The target was an Arm DNA-binding domain-containing protein from Flavobacteriaceae.

Target sequence: MTIMRTSNTFSVLFWVDPKREVNHHVMIYARITVNQKRVLVSLKQKISIDLWDFQKRRAKGSSTKAKQINHYLDSVKARFFHCYQELTSKGKKLQES

Starting nanobody, numbered sequentially along the chain: QVQLQESGGGLVQAGGSLRVSCAASGRIGGFFAVAWFRQAPGKEREFLAAMEYDGLTEYGDSVRGRFTISRDYAKNSVDLQLDGLRPEDTAVYYCAATYSGWGVRSEKSYDYWGQGTQVTVSS

Folding the sequences together gives this model.
Amino acid sequence: MTIMRTSNTFSVLFWVDPKREVNHHVMIYARITVNQKRVLVSLKQKISIDLWDFQKRRAKGSSTKAKQINHYLDSVKARFFHCYQELTSKGKKLQES
Amino acid sequence: QVQLQESGGGLVQAGGSLRVSCAASGRIGGFFAVAWFRQAPGKEREFLAAMEYDGLTEYGDSVRGRFTISRDYAKNSVDLQLDGLRPEDTAVYYCAATYSGWGVRSEKSYDYWGQGTQVTVSS
């Protein structure tokens, strides 16, 4: 049996608020959770509310606009994850030295 | 088109237990949060408990230790176990859900509401 060490966690959730629609568009936000601490970030990216998939938390369909938005969301998630990995790695090195 | 349906209410004697369930027409895991509120006659709607998408829970002060929120992906439900019931717990119990991440305690944060299920606790 392997003893799991799960003290470091990371997740990103994208969401919109349909009640804050302006001109049929809503702002995309991210909830970032690190070790159960939650941070809200505005992505400064809007999407047509009709294009947002509330269940999958991304743009729906395969239109050029949907693909552009989803690629952007993937890149944002990758950048946050990279920052998380760097900070965790730096913390380990400082602690060990 | 999200629809929420509560079930499991009823009449119970003081000290008893009930389990209320909230079923959704969409995937329950797609919400940012699902919560339970209650409203007794002549009183304001009161926050009881919330389950966030990542499993974190919050409880209202009046019910901490007596009520337990849980999520069942197989049943696509969020349930509230009501233990140690007292006559003052008599109310209509409402399920609510939101896709938005503003907060979980305020009823104004929730966009979708069920019709409610009556819980009546006799002395």

All structures and outcomes described here were computed, and remain plausible but untested predictions.

## Candidate 1

G29F replaced a CDR1 glycine whose backbone hydrogen-bonded to the target's Arg57. W102Q replaced a CDR3 tryptophan that lay against the target's Trp15, Asp17, Arg20, Tyr29 and Leu40 and hydrogen-bonded to Asp17. Predicted affinity fell sharply. No reliable complex emerged, perhaps because glutamine could not cover that broad, partly aromatic surface, although Phe29 may have contributed.

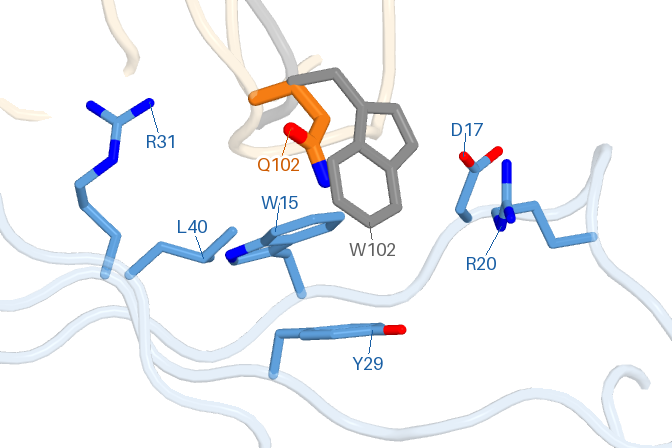
W102Q, with the old side chain gray, the new one orange and target residues, including Trp15, Arg20 and Tyr29, blue. These views use one predicted model apiece and draw its polar contacts as dashes; some don't hold up in repeat predictions, and the text doesn't count them.

## Candidate 2

E52F removed CDR2 salt bridges to the target's Arg31 and Arg38, and D111G removed a CDR3 salt bridge to its Lys19. The pair was likely a major setback. The binder had no dependable placement, possibly because it gave up charge pairing at two sites at once.

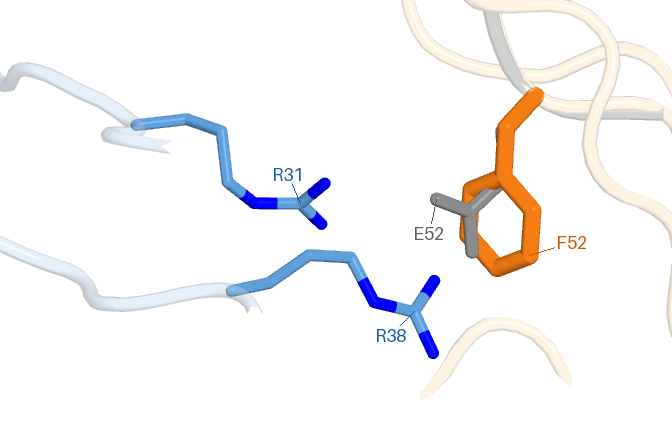
E52F, laid onto the earlier design's pose, beside the target's Arg31 and Arg38.

## Candidate 3

Y53S shortened a CDR2 residue resting on the target's Leu13, while W102N replaced the ring lying against its Trp15 and Tyr29. Together they appeared to disfavor binding strongly. The model found no convincing pose, plausibly because small polar side chains buried too little hydrophobic surface.

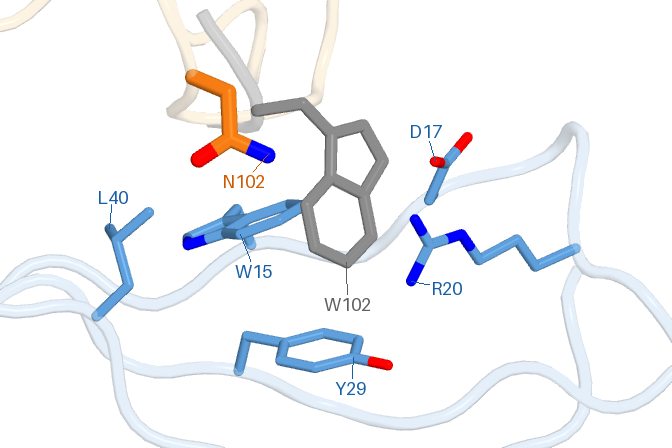
W102N among the target's Trp15, Asp17, Arg20, Tyr29 and Leu40.

## Candidate 4

G29S added a small side chain where the backbone bonded to the target's Arg57, and S109N changed a CDR3 residue with no lasting target contact. Predicted binding was stronger, and this became the best design so far. Ser29 kept the backbone bond, Asn109 made no steady contact, and the binder's Ser100 lost a hydrogen bond to the target's Val16 backbone. These contacts did not explain the gain.

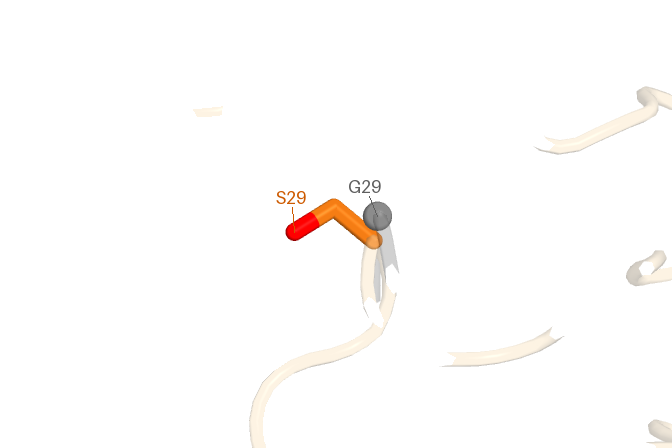
G29S, with no target residue close enough to be drawn.

## Candidate 5

Y99K replaced a CDR3 ring lying on the target's Phe54, and D111L replaced the aspartate paired with its Lys19 but also close to the like-charged Asp17. Estimated affinity was lower than that of the best design so far. Lys99 touched the target's Pro18 and Phe54, and Leu111 still met Lys19, but the salt bridge was gone. So were hydrogen bonds from the binder's Gly30 and Ser100. Nonpolar contact apparently did not repay these losses.

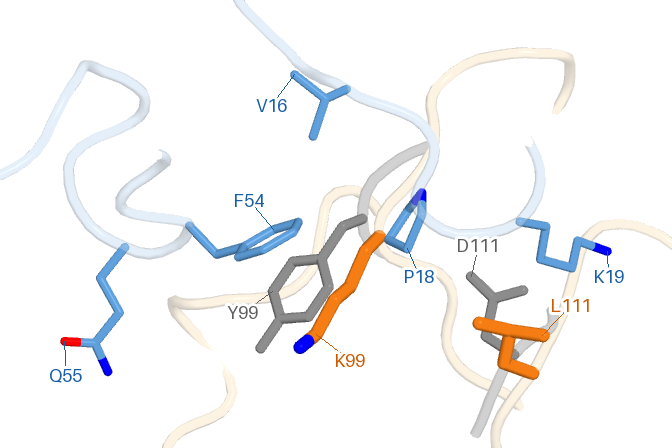
Y99K and D111L near the target's Pro18, Lys19 and Phe54.

## Candidate 6

R27H and G101P changed residues that only grazed the target, the first at Gln55 and the second at Trp15 and Arg31. F32I replaced a CDR1 ring set against the target's Leu13, Trp15 and Arg31, and Y99G removed the ring on its Phe54. The set was predicted to hinder binding severely. No credible pose remained; lost aromatic packing or a proline-distorted CDR3 could have been responsible.

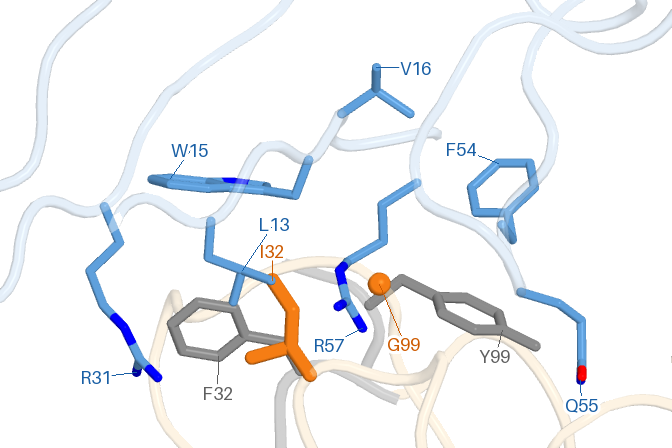
F32I and Y99G near the target's Leu13, Trp15, Arg31 and Phe54.

## Candidate 7

S100I replaced a serine that sat against the target's Trp15 and hydrogen-bonded to its Asp17. K108E reversed a charge that brushed the target's Lys19. Computed affinity dropped steeply. The complex could not be placed reliably, perhaps because isoleucine brought bulk, and no hydrogen-bond donor, next to the carboxylate.

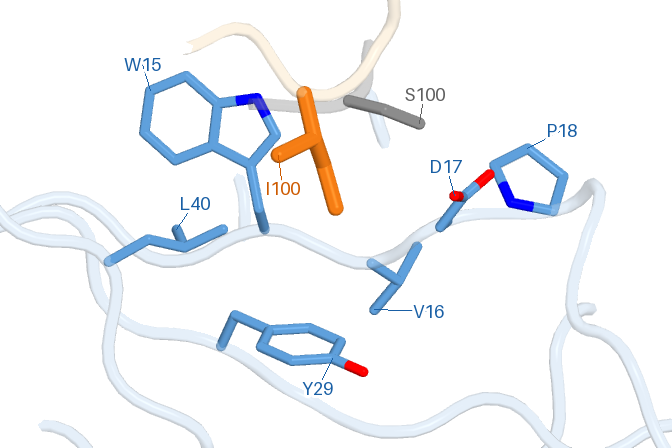
S100I beside the target's Trp15, Val16 and Asp17.

## Candidate 8

G30L replaced a glycine whose backbone bonded to the target's Arg57, and Y99N replaced the tyrosine on its Phe54. This was a probable setback. Leu30 touched the target's Gln55 and Asn99 stayed on Phe54, but binder positions 29 and 30 both lost their bonds to Arg57, and Ser100 lost its bond to the target's Asp17. A loosened CDR1 and a smaller partner for Phe54 were plausible causes.

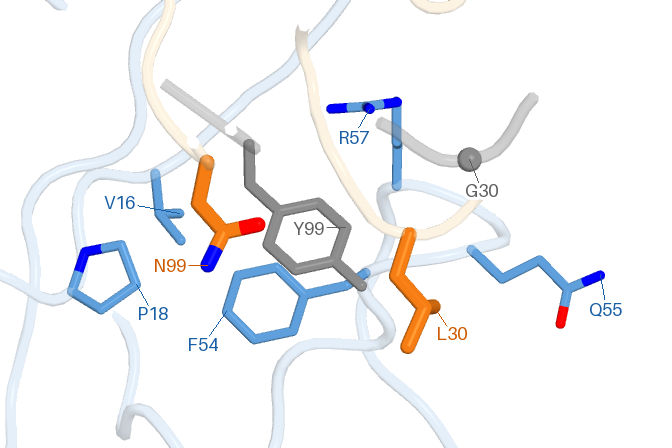
Y99N and G30L near the target's Phe54, Gln55 and Arg57.

## Candidate 9

E52Y replaced the glutamate bridging the target's Arg31 and Arg38, and Y53V trimmed the tyrosine on its Leu13 and Arg31. The pair appeared to favor binding and was carried forward. Tyr52 lay against Arg31, and Val53 against the target's Leu13 and Arg57. The binder's Asp54 now touched Leu13 and formed a salt bridge with Arg31, while Ser29 gained a hydrogen bond to the target's Gln55. The smaller valine may have let CDR2 settle closer, outweighing the loss of the Ser100 hydrogen bond and of Trp102's contact with the target's Leu40.

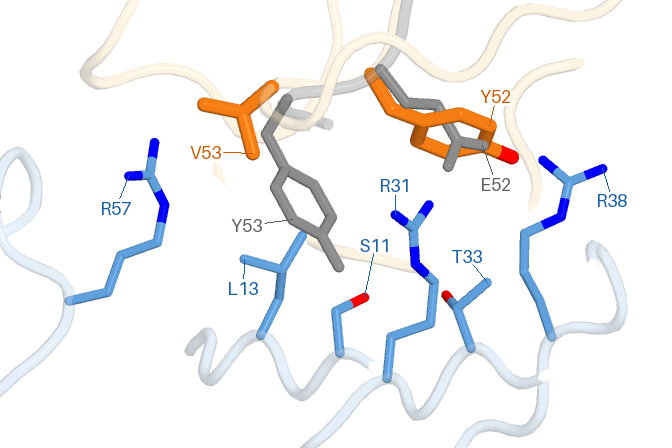
Y53V and E52Y near the target's Leu13, Arg31, Arg38 and Arg57.

## Candidate 10

S29D altered the serine bonded to the target's Gln55 and Arg57, and V53D the valine on its Leu13 and Arg57. N109Q lengthened a residue skimming the target's Lys19, and D111W removed the salt bridge to that lysine. Modelled binding was far weaker. No trustworthy pose emerged. Despite the nearby arginines, a carboxylate may have been poorly suited to covering Leu13, though any of the substitutions could have mattered.

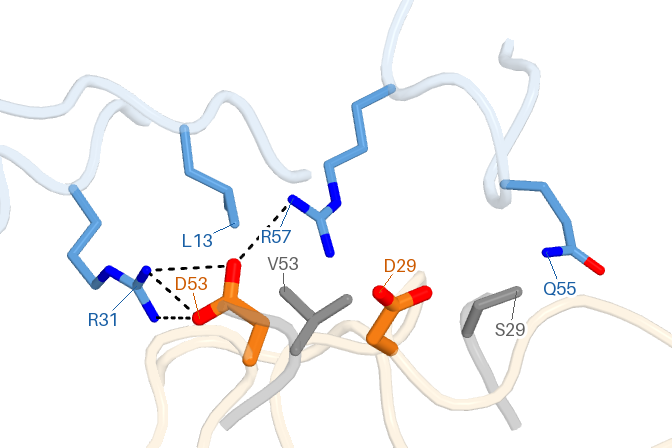
V53D and S29D near the target's Leu13, Arg31, Gln55 and Arg57.

## Candidate 11

G30I added a branched side chain where the backbone bonded to the target's Arg57, and Y52E restored glutamate beside its Arg31. E58D shortened an acid paired with the target's Arg38, and W102F reduced the ring on its Trp15, Asp17, Arg20 and Tyr29. Affinity was estimated to exceed that of the best design so far, and all four were kept.

Ile30 retained the backbone bond and reached the target's Phe54. Glu52 bridged Arg31 and Arg38 again, while Asp58 made no steady contact. Phe102 covered the tryptophan's site plus the target's Leu40, suggesting that the ring mattered more than its hydrogen bond. The binder's Thr57 backbone bonded to Arg38, and Ser100 left Trp15 but regained its bond to Asp17. No single substitution could be credited.

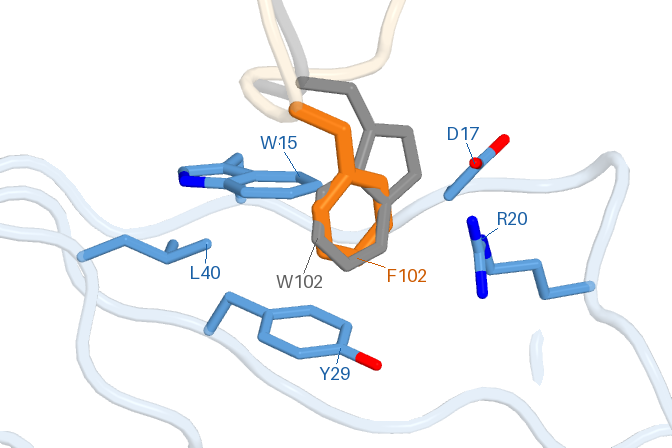
W102F among the target's Trp15, Asp17, Arg20, Tyr29 and Leu40.

## Candidate 12

In CDR2, E52M and D54R replaced the acids paired with the target's Arg31, G55D changed a residue without steady contact, and L56E replaced a leucine on the target's Thr33 and Arg38. The combination was expected to hinder binding greatly. The model offered no dependable complex, possibly because Arg54 repelled Arg31 while the Glu52 salt bridges were also missing.

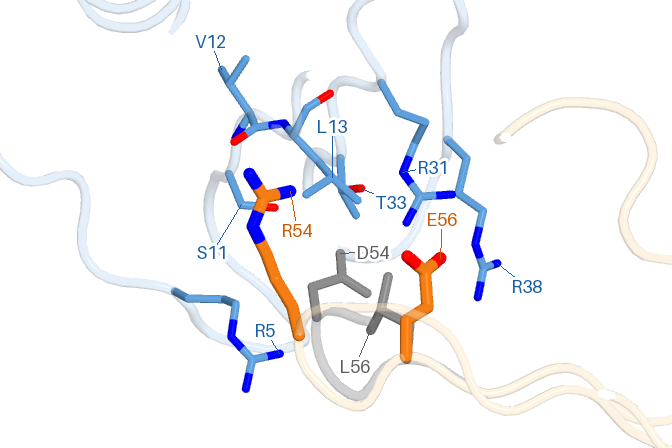
D54R and L56E, laid onto the earlier design's pose, near the target's Leu13, Arg31, Thr33 and Arg38.

## Candidate 13

E52Y again replaced the glutamate between the target's Arg31 and Arg38, and R105L changed a CDR3 residue without lasting contact. Predicted affinity was about level, and neither was kept. Tyr52 lay on Arg31, Leu105 stayed uninvolved, and the binder's Asp58 formed a salt bridge with Arg38. Neighboring acids seemed able to stand in for Glu52.

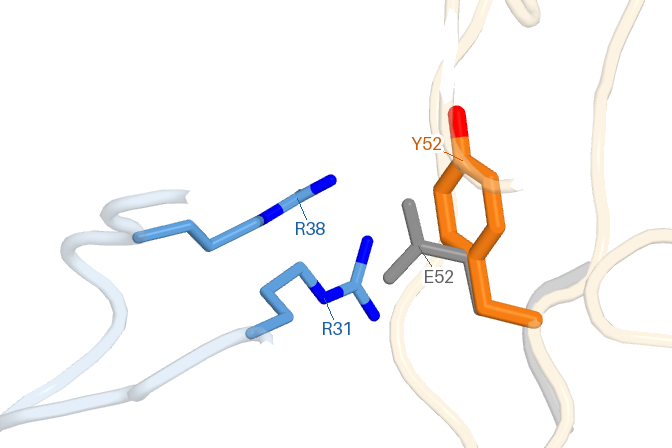
E52Y beside the target's Arg31 and Arg38.

## Candidate 14

S29R and S100F enlarged serines bonded, respectively, to the target's Gln55 and Arg57 and to its Asp17. F102W restored tryptophan against the target's Trp15, and D111Q neutralized the partner of its Lys19. This was likely a large step backward. No convincing pose was found. Since tryptophan had fitted earlier, crowding at position 100, repulsion from Arg57 or the lost salt bridge seemed likelier causes.

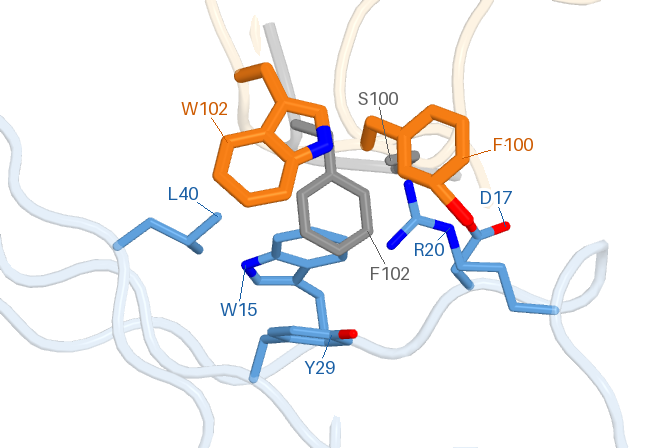
F102W and S100F near the target's Trp15, Asp17, Arg20 and Tyr29.

## Candidate 15

F32L replaced the ring on the target's Leu13, Trp15 and Arg31, and V53I enlarged the valine on its Leu13 and Arg57. Though conservative, the pair appeared strongly unfavorable to binding. Leu32 exchanged Arg31 for Arg57, and Ile53 kept only Leu13. The binder's Ile30 and Leu56 shifted their contacts, and Thr57 and Ser100 lost hydrogen bonds. The fit around Leu13 probably depended on shape as well as hydrophobicity.

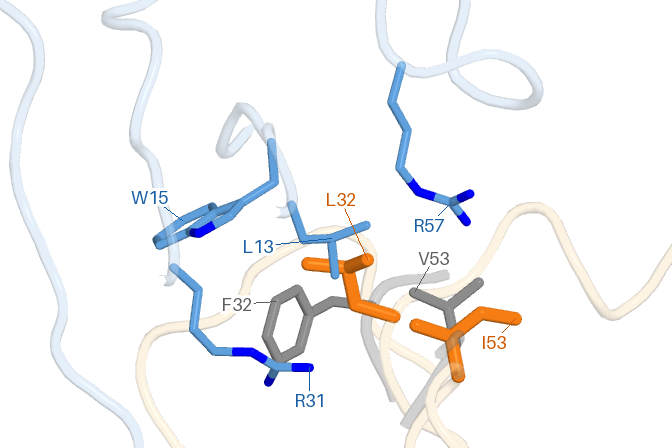
F32L and V53I near the target's Leu13, Trp15, Arg31 and Arg57.

## Candidate 16

E52W replaced the glutamate paired with the target's Arg31 and Arg38, and S100H the serine bonded to its Asp17. Binding was computed to be much weaker. Trp52 lay on both arginines and His100 on the target's Trp15 and Asp17, without the former polar bonds. The binder's Val53 left the target's Leu13, Leu56 left Thr33, and Thr57 lost its bond to Arg38, suggesting that the added bulk displaced CDR2.

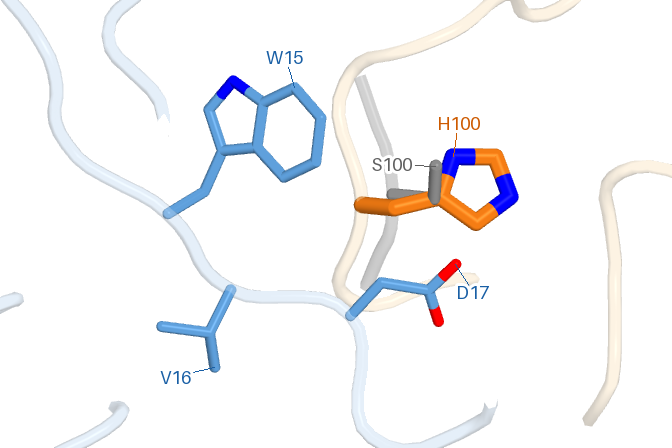
S100H beside the target's Trp15, Val16 and Asp17.

## What the predictions favored

Candidate 11 was the best overall, with a confidently modelled interface and far stronger predicted binding than the start. It carried G29S, G30I, Y53V, E58D, W102F and S109N.

Final sequence: QVQLQESGGGLVQAGGSLRVSCAASGRISIFFAVAWFRQAPGKEREFLAAMEVDGLTDYGDSVRGRFTISRDYAKNSVDLQLDGLRPEDTAVYYCAATYSGFGVRSEKNYDYWGQGTQVTVSS

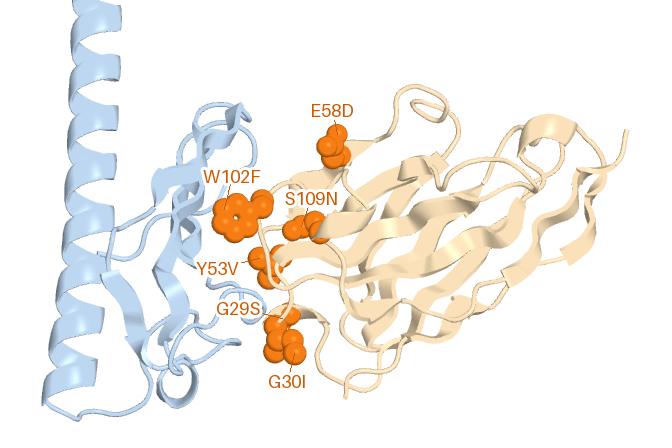
The final complex, with the target pale blue, the binder pale orange and side chains that differ from the start as orange spheres.

Substitutions always came in groups, so preferences at single positions were inferred. The predictions favored aromatic rings at binder position 102, over the target's Trp15 and Tyr29, at 32, against its Leu13, Trp15 and Arg31, and at 99, on its Phe54. Compact valine suited position 53 beside the target's Leu13. Ser29 and Ile30 added contacts while preserving the CDR1 backbone bonds to the target's Arg57.

The target's basic residues were best met by acids: Asp54 for Arg31, Asp111 for Lys19, and Glu52 for Arg31 and Arg38, although tyrosine served at 52 when other acids were nearby. The predictions argued against polar replacements at 53 or 102, loss of the rings at 32 and 99, positive charge facing the target's arginines, and bulky side chains in place of Ser100 beside its Asp17.